Q: The target is a bacterial DUF985 domain-containing protein, or possibly one domain of it: MGTTAEVFRSAHRVQVLDRNVERAALTAIYFLLTEREFSRWHRVDSDEIWHYHEGDAIELLLFDDQGLRRMSLGPVERATRSTIVVPAGTWQAARSTGAYTLVGCAVGPGFEFADFSLAVDRPDIATRIADAGPDPARFI

The starting design is a 79-residue minibinder: NDDAGLSPEEKDEKKIRKQLRRLAVKFNEAYDAVVERNGGEPTPEDMVELAKTYIKLAEEVLHEGFPDKTLEDLGVIIN

Computed backbone of the complex, before any changes:
């Protein structure tokens, strides 16, 4: 769950050579998570940058061949970062650690739903995430 | 007036952020009311109703800020 609002979609078009598709050069959204919502395990075929804007810190969970990582995106502090990059093809999930978090998410090459996958639709990945523990399994 | 010197596009972006913040506040209030009523977490039936409430609140809050636009016009998607 969550709410997105598209802020920018580049008029510049690029060819994505390794996937043989055409995309906008860059897209950006606002993304809102409330305390009771979470972003389910998903992957995007392009690099994604998360920028903190306001609210409580967001916990970002990443999963790849190296296993599970947890990161905190929030106000500039020693324990949190205000910018995190999620490389293309990395599985990610997120939750707000308080009442709400508002972030920016930029994707380059630009986002299309054809580039989006949910772990719930991929039994192999869903099993590996569930094997990482009950907590990460909550976001499947 | 924090809007001084902002382009029309920048004013719209600032207002979208404001309305999204208002949505979060209103939804959390609705959610908390259900928790208080139950003395515990929402039931699956409650979650269905909360999802409908979220959509209704999002439409109302964003319409308040942009009375001539739909969620689609604003590029807003509720998941």
């Amino acid at each position: 769950m969550g709410t997105t609002a598209e802020v920018f979609r580049s008029a510049h078009r690029v060819q994505v050579l390794d996937r043989n598709v055409e995309r906008a050069a860059l897209t950006a959204i606002y993304f809102l998570l409330t305390e009771r919502e979470f972003s389910r395990w998903h992957r995007v075929d392009s690099d994604e940058i998360w920028h903190y804007h306001e609210g409580d810190a967001i916990e970002l969970l990443l999963f790849d061949d190296q296993g599970l990582r947890r990161m905190s995106l929030g106000p500039v502090e020693r324990a949190t970062r205000s910018t995190i990059v999620v490389p293309a093809g990395t599985w990610q999930a997120a939750r707000s650690t308080g009442a709400y978090t508002l972030v920016g998410c930029a994707v380059g090459p630009g986002f299309e739903f054809a580039d989006f996958s949910l772990a719930v639709d991929r039994p192999d990945i869903a099993t590996r995430i569930a094997d990482a523990g009950p907590d990460p399994a909550r976001f499947i | 007036n924090d809007d001084a010197g902002l382009s029309p596009e920048e004013k719209d972006e600032k207002k979208i952020r404001k309305q999204l913040r208002r949505l979060a506040v209103k939804f959390n209030e609705a959610y908390d009311a259900v928790v208080e009523r139950n003395g515990g977490e929402p039931t699956p039936e409650d979650m269905v109703e909360l999802a409908k409430t979220y959509i209704k609140l999002a439409e109302e809050v964003l319409h308040e800020g942009f009375p001539d636009k739909t969620l689609e016009d604003l590029g807003v998607i509720i998941n």

Where do they meet?

A: The site is mostly strands and loops, including the target's N-terminal stretch, M1 to V7, and a surface bearing Y30, L32, Y100 and L102. The binder lays its first helix across that surface, while its C-terminal strand and flanking residues pair with the backbone of the N-terminal stretch. Every structure and binding outcome here comes from computation, not experiment.

Q: Binder E9, in the first helix, has no lasting contact with the target. Does E9Q damage predicted binding?

A: It doesn't; predicted binding improves, and this design becomes the reference, the best so far, on which further mutations are made. Q9 only brushes target V7. Removing a negative charge may help, but so faint a contact explains little.

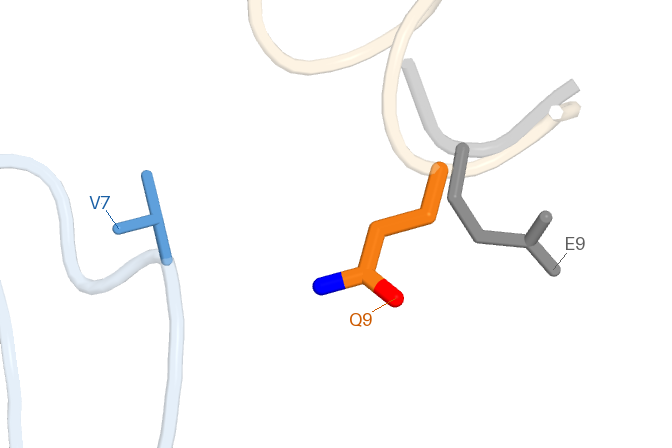
E9Q beside target V7, with the old side chain in gray, the new one in orange and the target in blue. Dashes in these pictures mark polar contacts in a single prediction; the text follows the consensus of the predictions, so the two can differ.

Q: Binder I16, further along that helix, rests against target Y30. Would I16S hurt the modelled grip?

A: Yes, it is predicted to weaken binding greatly, and no reliable pose emerges. Serine is small and polar, so it probably cannot cover the aromatic ring as isoleucine does.

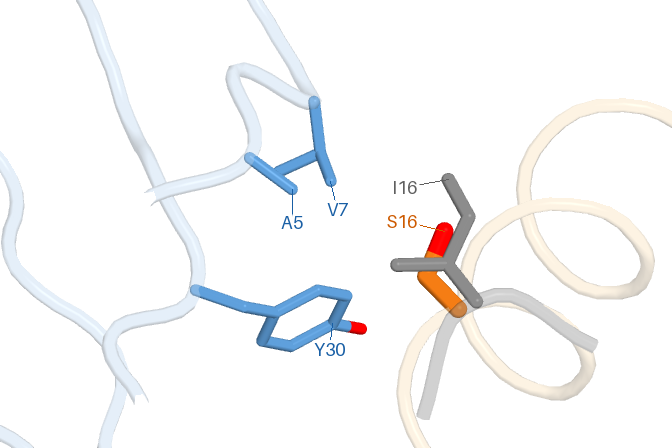
I16S laid onto the reference pose, with target A5, V7 and Y30.

Q: Binder A24, also in the first helix, nestles against target L32 and Y100. How does A24I alter recognition?

A: Predicted recognition worsens sharply, with no convincing placement of the binder. Alanine lets a helix approach a surface closely, and there is probably no room here for branched isoleucine.

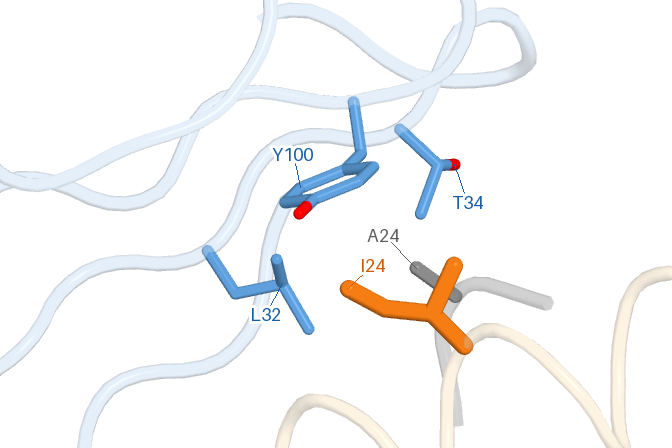
A24I among target L32, T34 and Y100.

Q: Late in the same helix, binder Y31 lies against target R36. Does Y31E give stronger predicted binding than the reference?

A: No, computed binding is far weaker and the pose is uncertain. Glutamate could in principle pair with arginine, but the result suggests that tyrosine's broad ring offers something a negative charge cannot replace.

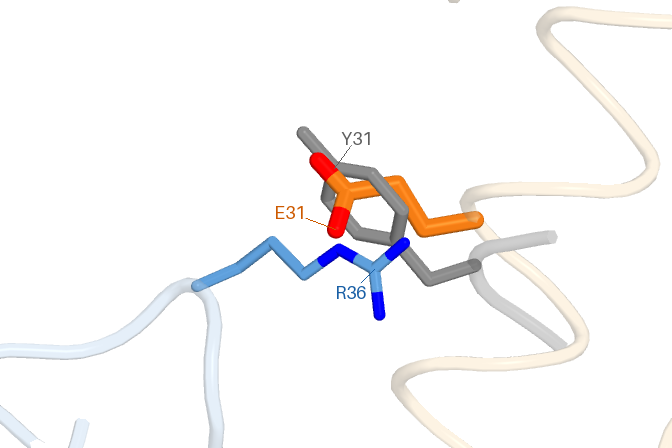
Y31E superimposed on the reference pose, beside target R36.

Q: In the binder's first helix, R17 hydrogen-bonds to target Y30 and leans on Y30 and L102. In its strand, V76 touches target A5. How does R17P/V76N change predicted affinity?

A: It probably lowers it a great deal, and no dependable pose remains. Proline tends to disrupt a helix, and asparagine suits a nonpolar strand contact less well than valine. Either or both could be responsible.

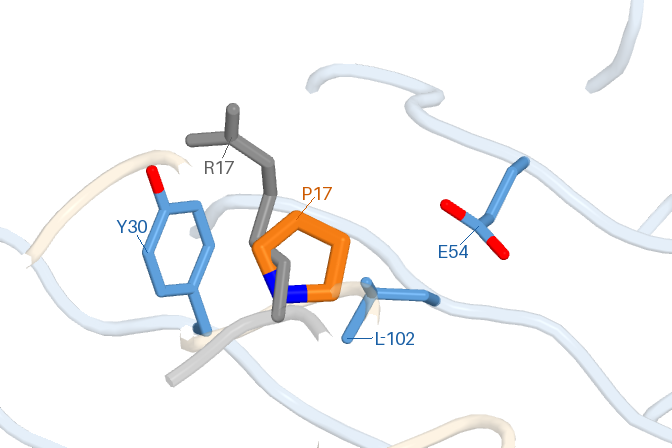
R17P, with the variant laid onto the reference pose, near target Y30, E54 and L102.

Q: Binder Y54, in the second helix, touches target M1 and E37 and hydrogen-bonds to T3. Binder G75, in a loop, shares a backbone hydrogen bond with target E6. Evaluate the effect of Y54L/G75T on predicted affinity.

A: Predicted affinity falls steeply, leaving the binding mode unresolved. Leucine lacks tyrosine's hydroxyl, and threonine may constrain the loop leading into the strand, but their effects cannot be separated. The reference still carries only E9Q.

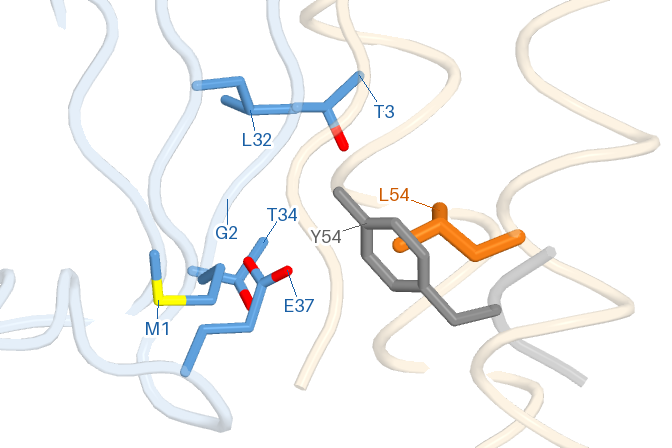
Y54L with nearby target residues, including M1, T3 and E37.

Q: Binder D12, in the first helix, makes no consistent contact. Assess whether D12Y damages modelled binding.

A: It doesn't; modelled binding improves, and D12Y joins the reference. Y12 settles against target V7, so the ring probably extends the interface from a previously idle position.

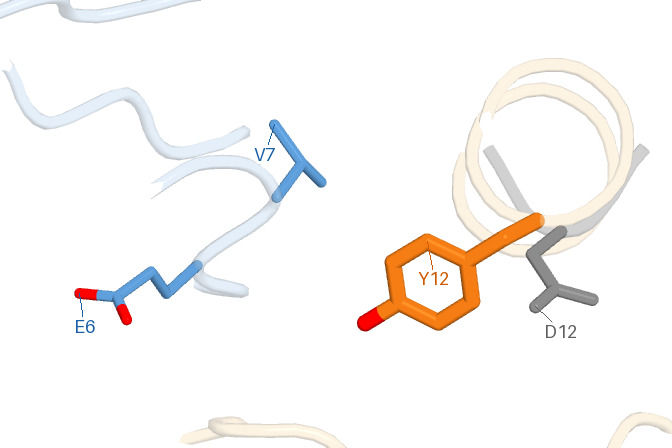
D12Y next to target E6 and V7.

Q: Back at binder I16, which contacts target Y30, would I16M hurt the predicted grip?

A: No, it is predicted to improve it, and the mutation is carried forward. M16 reaches target A5 as well as Y30. Binder L20 also gains contact with target Y30, and binder E41 forms a salt bridge with target R36. Methionine remains nonpolar, unlike serine, and its longer, flexible chain seems to span this spot better than isoleucine.

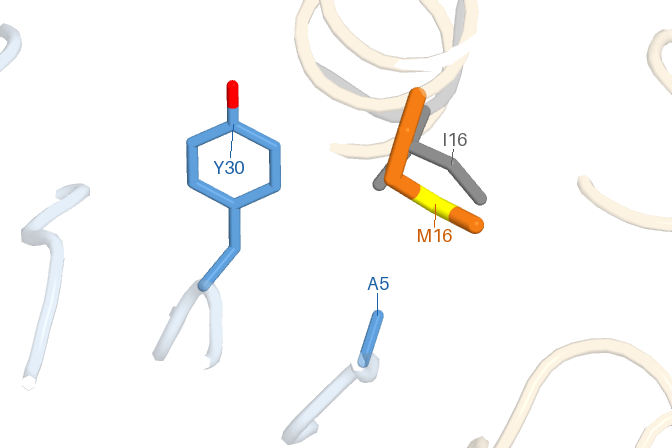
I16M with target A5 and Y30.

Q: Binder Q9 now hydrogen-bonds to the backbone of target V7. Binder I77, in the strand, pairs with the backbone of target T4 and touches F113. How does Q9Y/I77Y alter recognition?

A: Computed recognition becomes much worse. Y9 lies against target V7 without the hydrogen bond, while Y77 keeps its backbone pairing but loses F113. Binder R17 trades its hydrogen bond to target Y30 for a salt bridge with E54, and binder L20 loses target T3 and L32. The added bulk may unsettle the helix's seating, though neither mutation can be singled out.

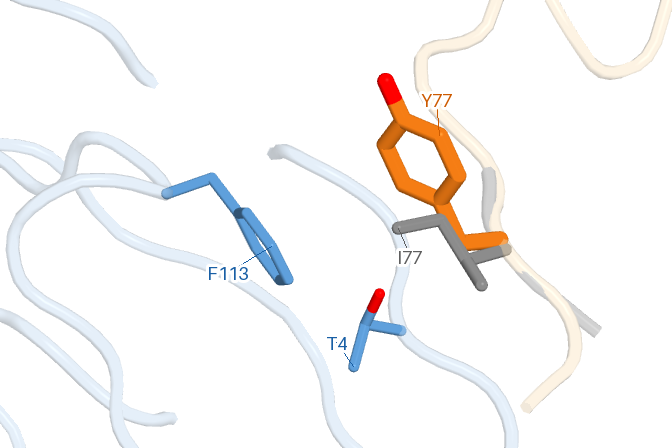
I77Y beside target T4 and F113.

Q: Binder G75 meets target E6 backbone to backbone. Does G75Y alone bring stronger predicted binding than the reference?

A: No, predicted binding weakens severely, without a trustworthy pose. Glycine adopts backbone shapes that are costly for other residues, which may ease the entry into the strand.

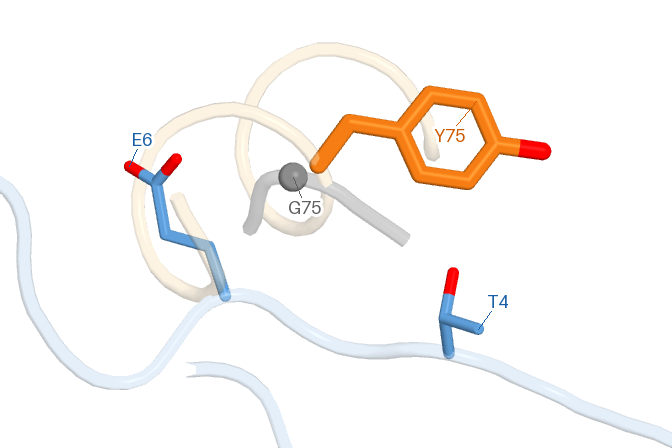
G75Y placed on the reference pose, with target T4 and E6.

Q: Binder F27, in the first helix, contacts target M1 and T34, while binder I78, in the strand, grazes target G2 and T3. How does F27K/I78V change computed affinity?

A: It probably raises it, and both mutations enter the reference. K27 keeps contact with target T34, hydrogen-bonds to T3 and forms a salt bridge with E37. V78 grazes the same residues as before. Binder L23 gains target T3 and binder N79 gains M1, while binder L20 loses T3, R21 its close packing against target E54, and E41 its salt bridge. Lysine's polar partners are a plausible explanation, but F27K is not isolated here.

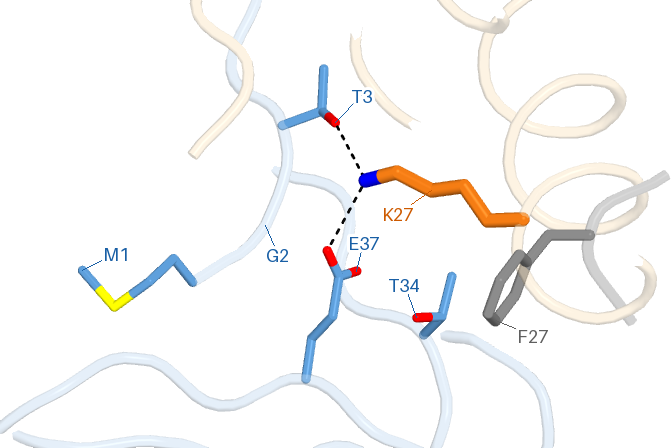
F27K among target M1, G2, T3, T34 and E37.

Q: Binder R17 engages target Y30 and L102, and binder K27 has those contacts with T3, T34 and E37. Evaluate the effect of R17K/K27Q on modelled affinity.

A: Modelled affinity drops greatly, and the binder shifts position. K17 holds no persistent contact, Q27 merely skims target T3, and binder L23 loses T3. Lysine lacks arginine's flat guanidinium group, and neutral glutamine cannot form a salt bridge, so both changes may contribute.

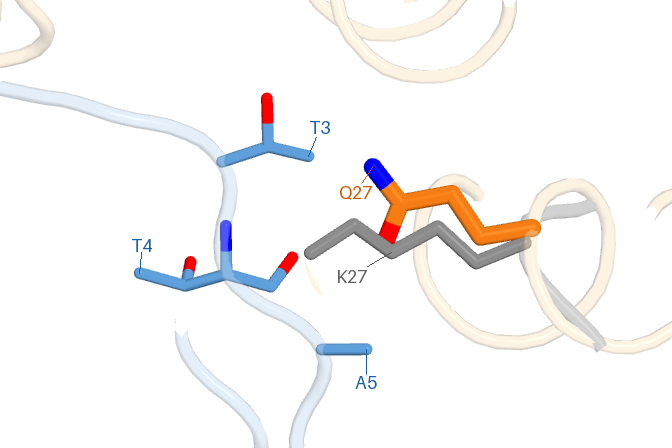
K27Q, with the earlier binder laid onto the new pose, near target T3, T4 and A5.

Q: Binder V76 sits against target A5. Assess whether V76F damages predicted binding.

A: It does; predicted binding suffers. F76 contacts target T3 instead, and the backbone bonds from binder G75 to target E6 and binder N79 to target G2 disappear. Added contacts from binder R21, K27 and Y31 to target E54, E37 and R36, respectively, do not compensate. The large ring probably disturbs the strand pairing.

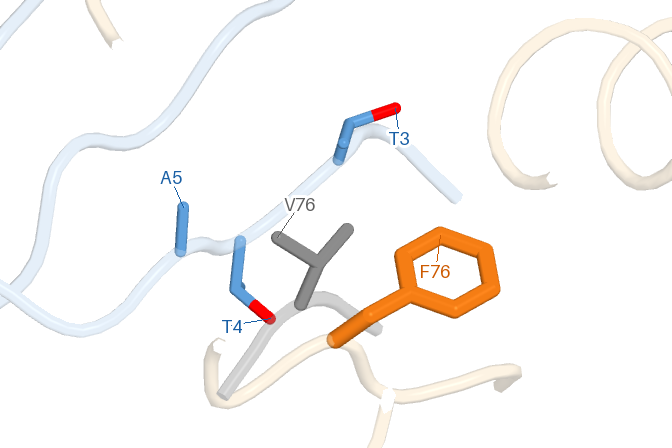
V76F alongside target T3, T4 and A5.

Q: Binder Q9 bonds to the backbone of target V7, and binder L20, midway along the first helix, touches target Y30, L32 and L102. Would Q9I/L20A hurt the computed grip?

A: Yes, binding is expected to be far weaker. I9 has no stable partner, and A20 retains only target L102. Binder Y12 loses a hydrogen bond it now makes to the backbone of target E6, and binder E13 loses target V7 and Y30, although binder R17 and R21 gain packing with target H53 and E54. Losing both a polar anchor and central hydrophobic bulk probably loosens the helix, in unknown shares.

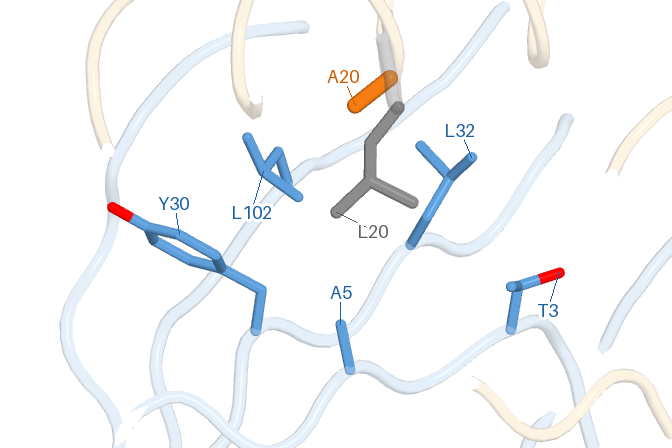
L20A with target T3, A5, Y30, L32 and L102.

Q: The binder's terminal N79 touches target M1 and pairs with the backbone of G2. How does N79Q alter recognition?

A: Predicted recognition is essentially unchanged, and the reference keeps N79. Q79 makes the same contacts, probably because the side chains are similar and the hydrogen bond uses only backbone atoms.

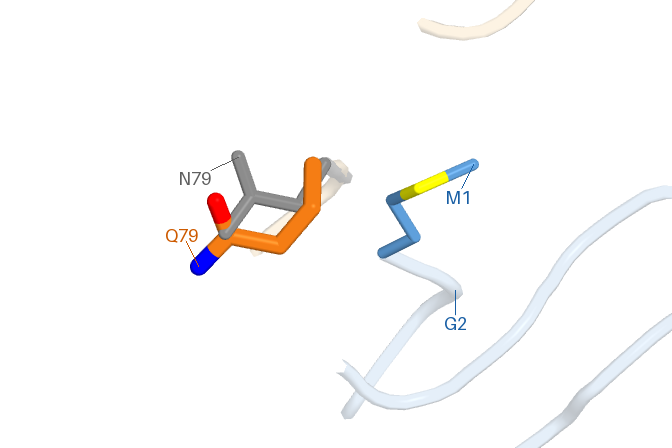
N79Q beside target M1 and G2.

Q: Binder Q9 and G75 hydrogen-bond to the target backbone at V7 and E6, respectively. Does Q9M/G75Y give stronger modelled binding than the reference?

A: No, modelled binding weakens. M9 only glances off target V7, while Y75 keeps the backbone bond and also rests against E6. The lost glutamine bond and a stiffer loop may both matter. Tyrosine can evidently fit at position 75 in this design, and the contacts do not explain why G75Y alone costs the earlier reference more.

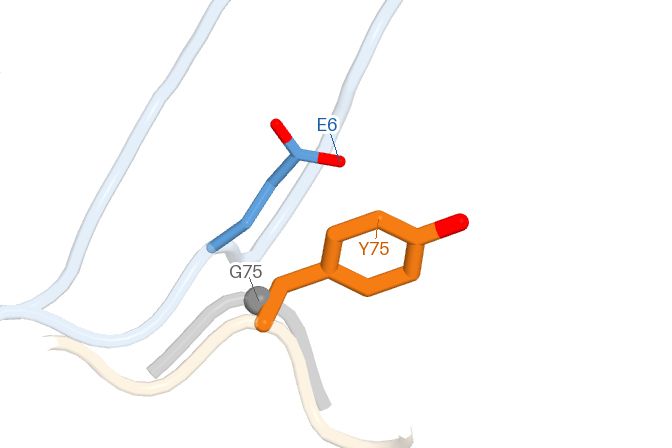
G75Y next to target E6.

Q: Binder L20 lies against target Y30, L32 and L102. How does L20Y change predicted affinity?

A: It probably lowers it sharply. Y20 keeps target L32 and L102, exchanges Y30 for T3, and hydrogen-bonds to the backbone of T4 and A5. However, binder Y12 loses its bond to target E6, and binder L23 loses T3. Tyrosine may be too large to let its neighbours sit well, a reminder that new hydrogen bonds need not improve an interface.

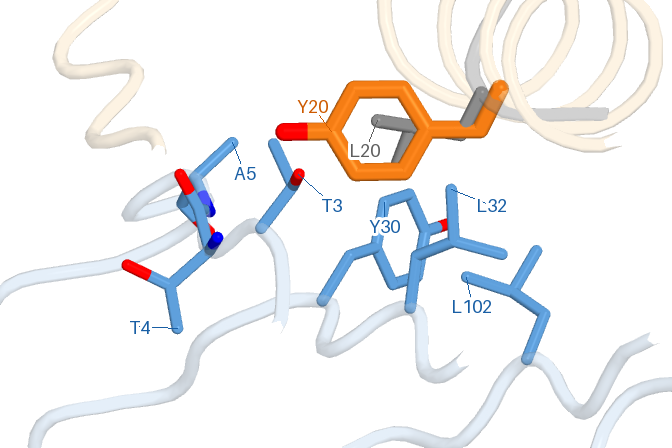
L20Y among target T3, T4, A5, Y30, L32 and L102.

Q: Which design ranks highest overall?

A: The one carrying E9Q/D12Y/I16M/F27K/I78V, which has a confidently modelled interface and is predicted to bind far better than the start: NDDAGLSPQEKYEKKMRKQLRRLAVKKNEAYDAVVERNGGEPTPEDMVELAKTYIKLAEEVLHEGFPDKTLEDLGVIVN

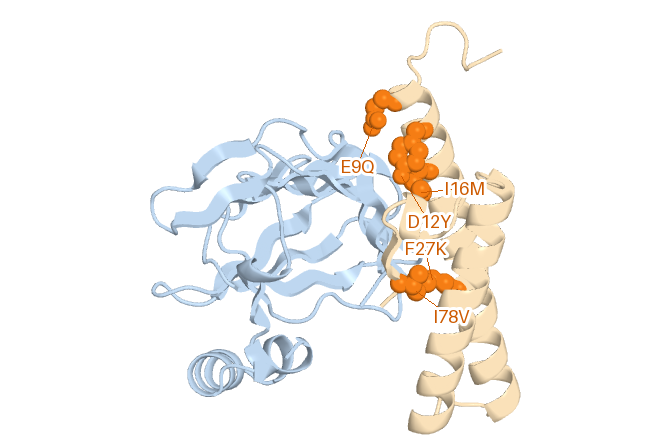
The whole final complex, with the target in pale blue, the binder in pale orange and side chains that differ from the start as orange spheres.

Q: What does this target want from a binder?

A: The predictions favor a helix with a closely fitted nonpolar centre: methionine at binder position 16 across target A5 and Y30, leucine at 20 against Y30, L32 and L102, and a small alanine at 24 against L32 and Y100.

Around that centre, they favor binder Q9 and Y12 along target E6 and V7, binder R17 at target Y30, and binder Y31 against target R36. Binder K27 appears to suit target T3 and E37, though the evidence for both R17 and K27 comes from paired mutations.

They also favor intact backbone pairing with target G2, T4 and E6, supported by a flexible binder G75 and branched nonpolar residues at 76 and 77. Position 79 accepts either asparagine or glutamine. Designs fare worse with extra bulk at binder positions 20, 24, 75 or 76, a small polar residue at 16, or an acidic one at 31.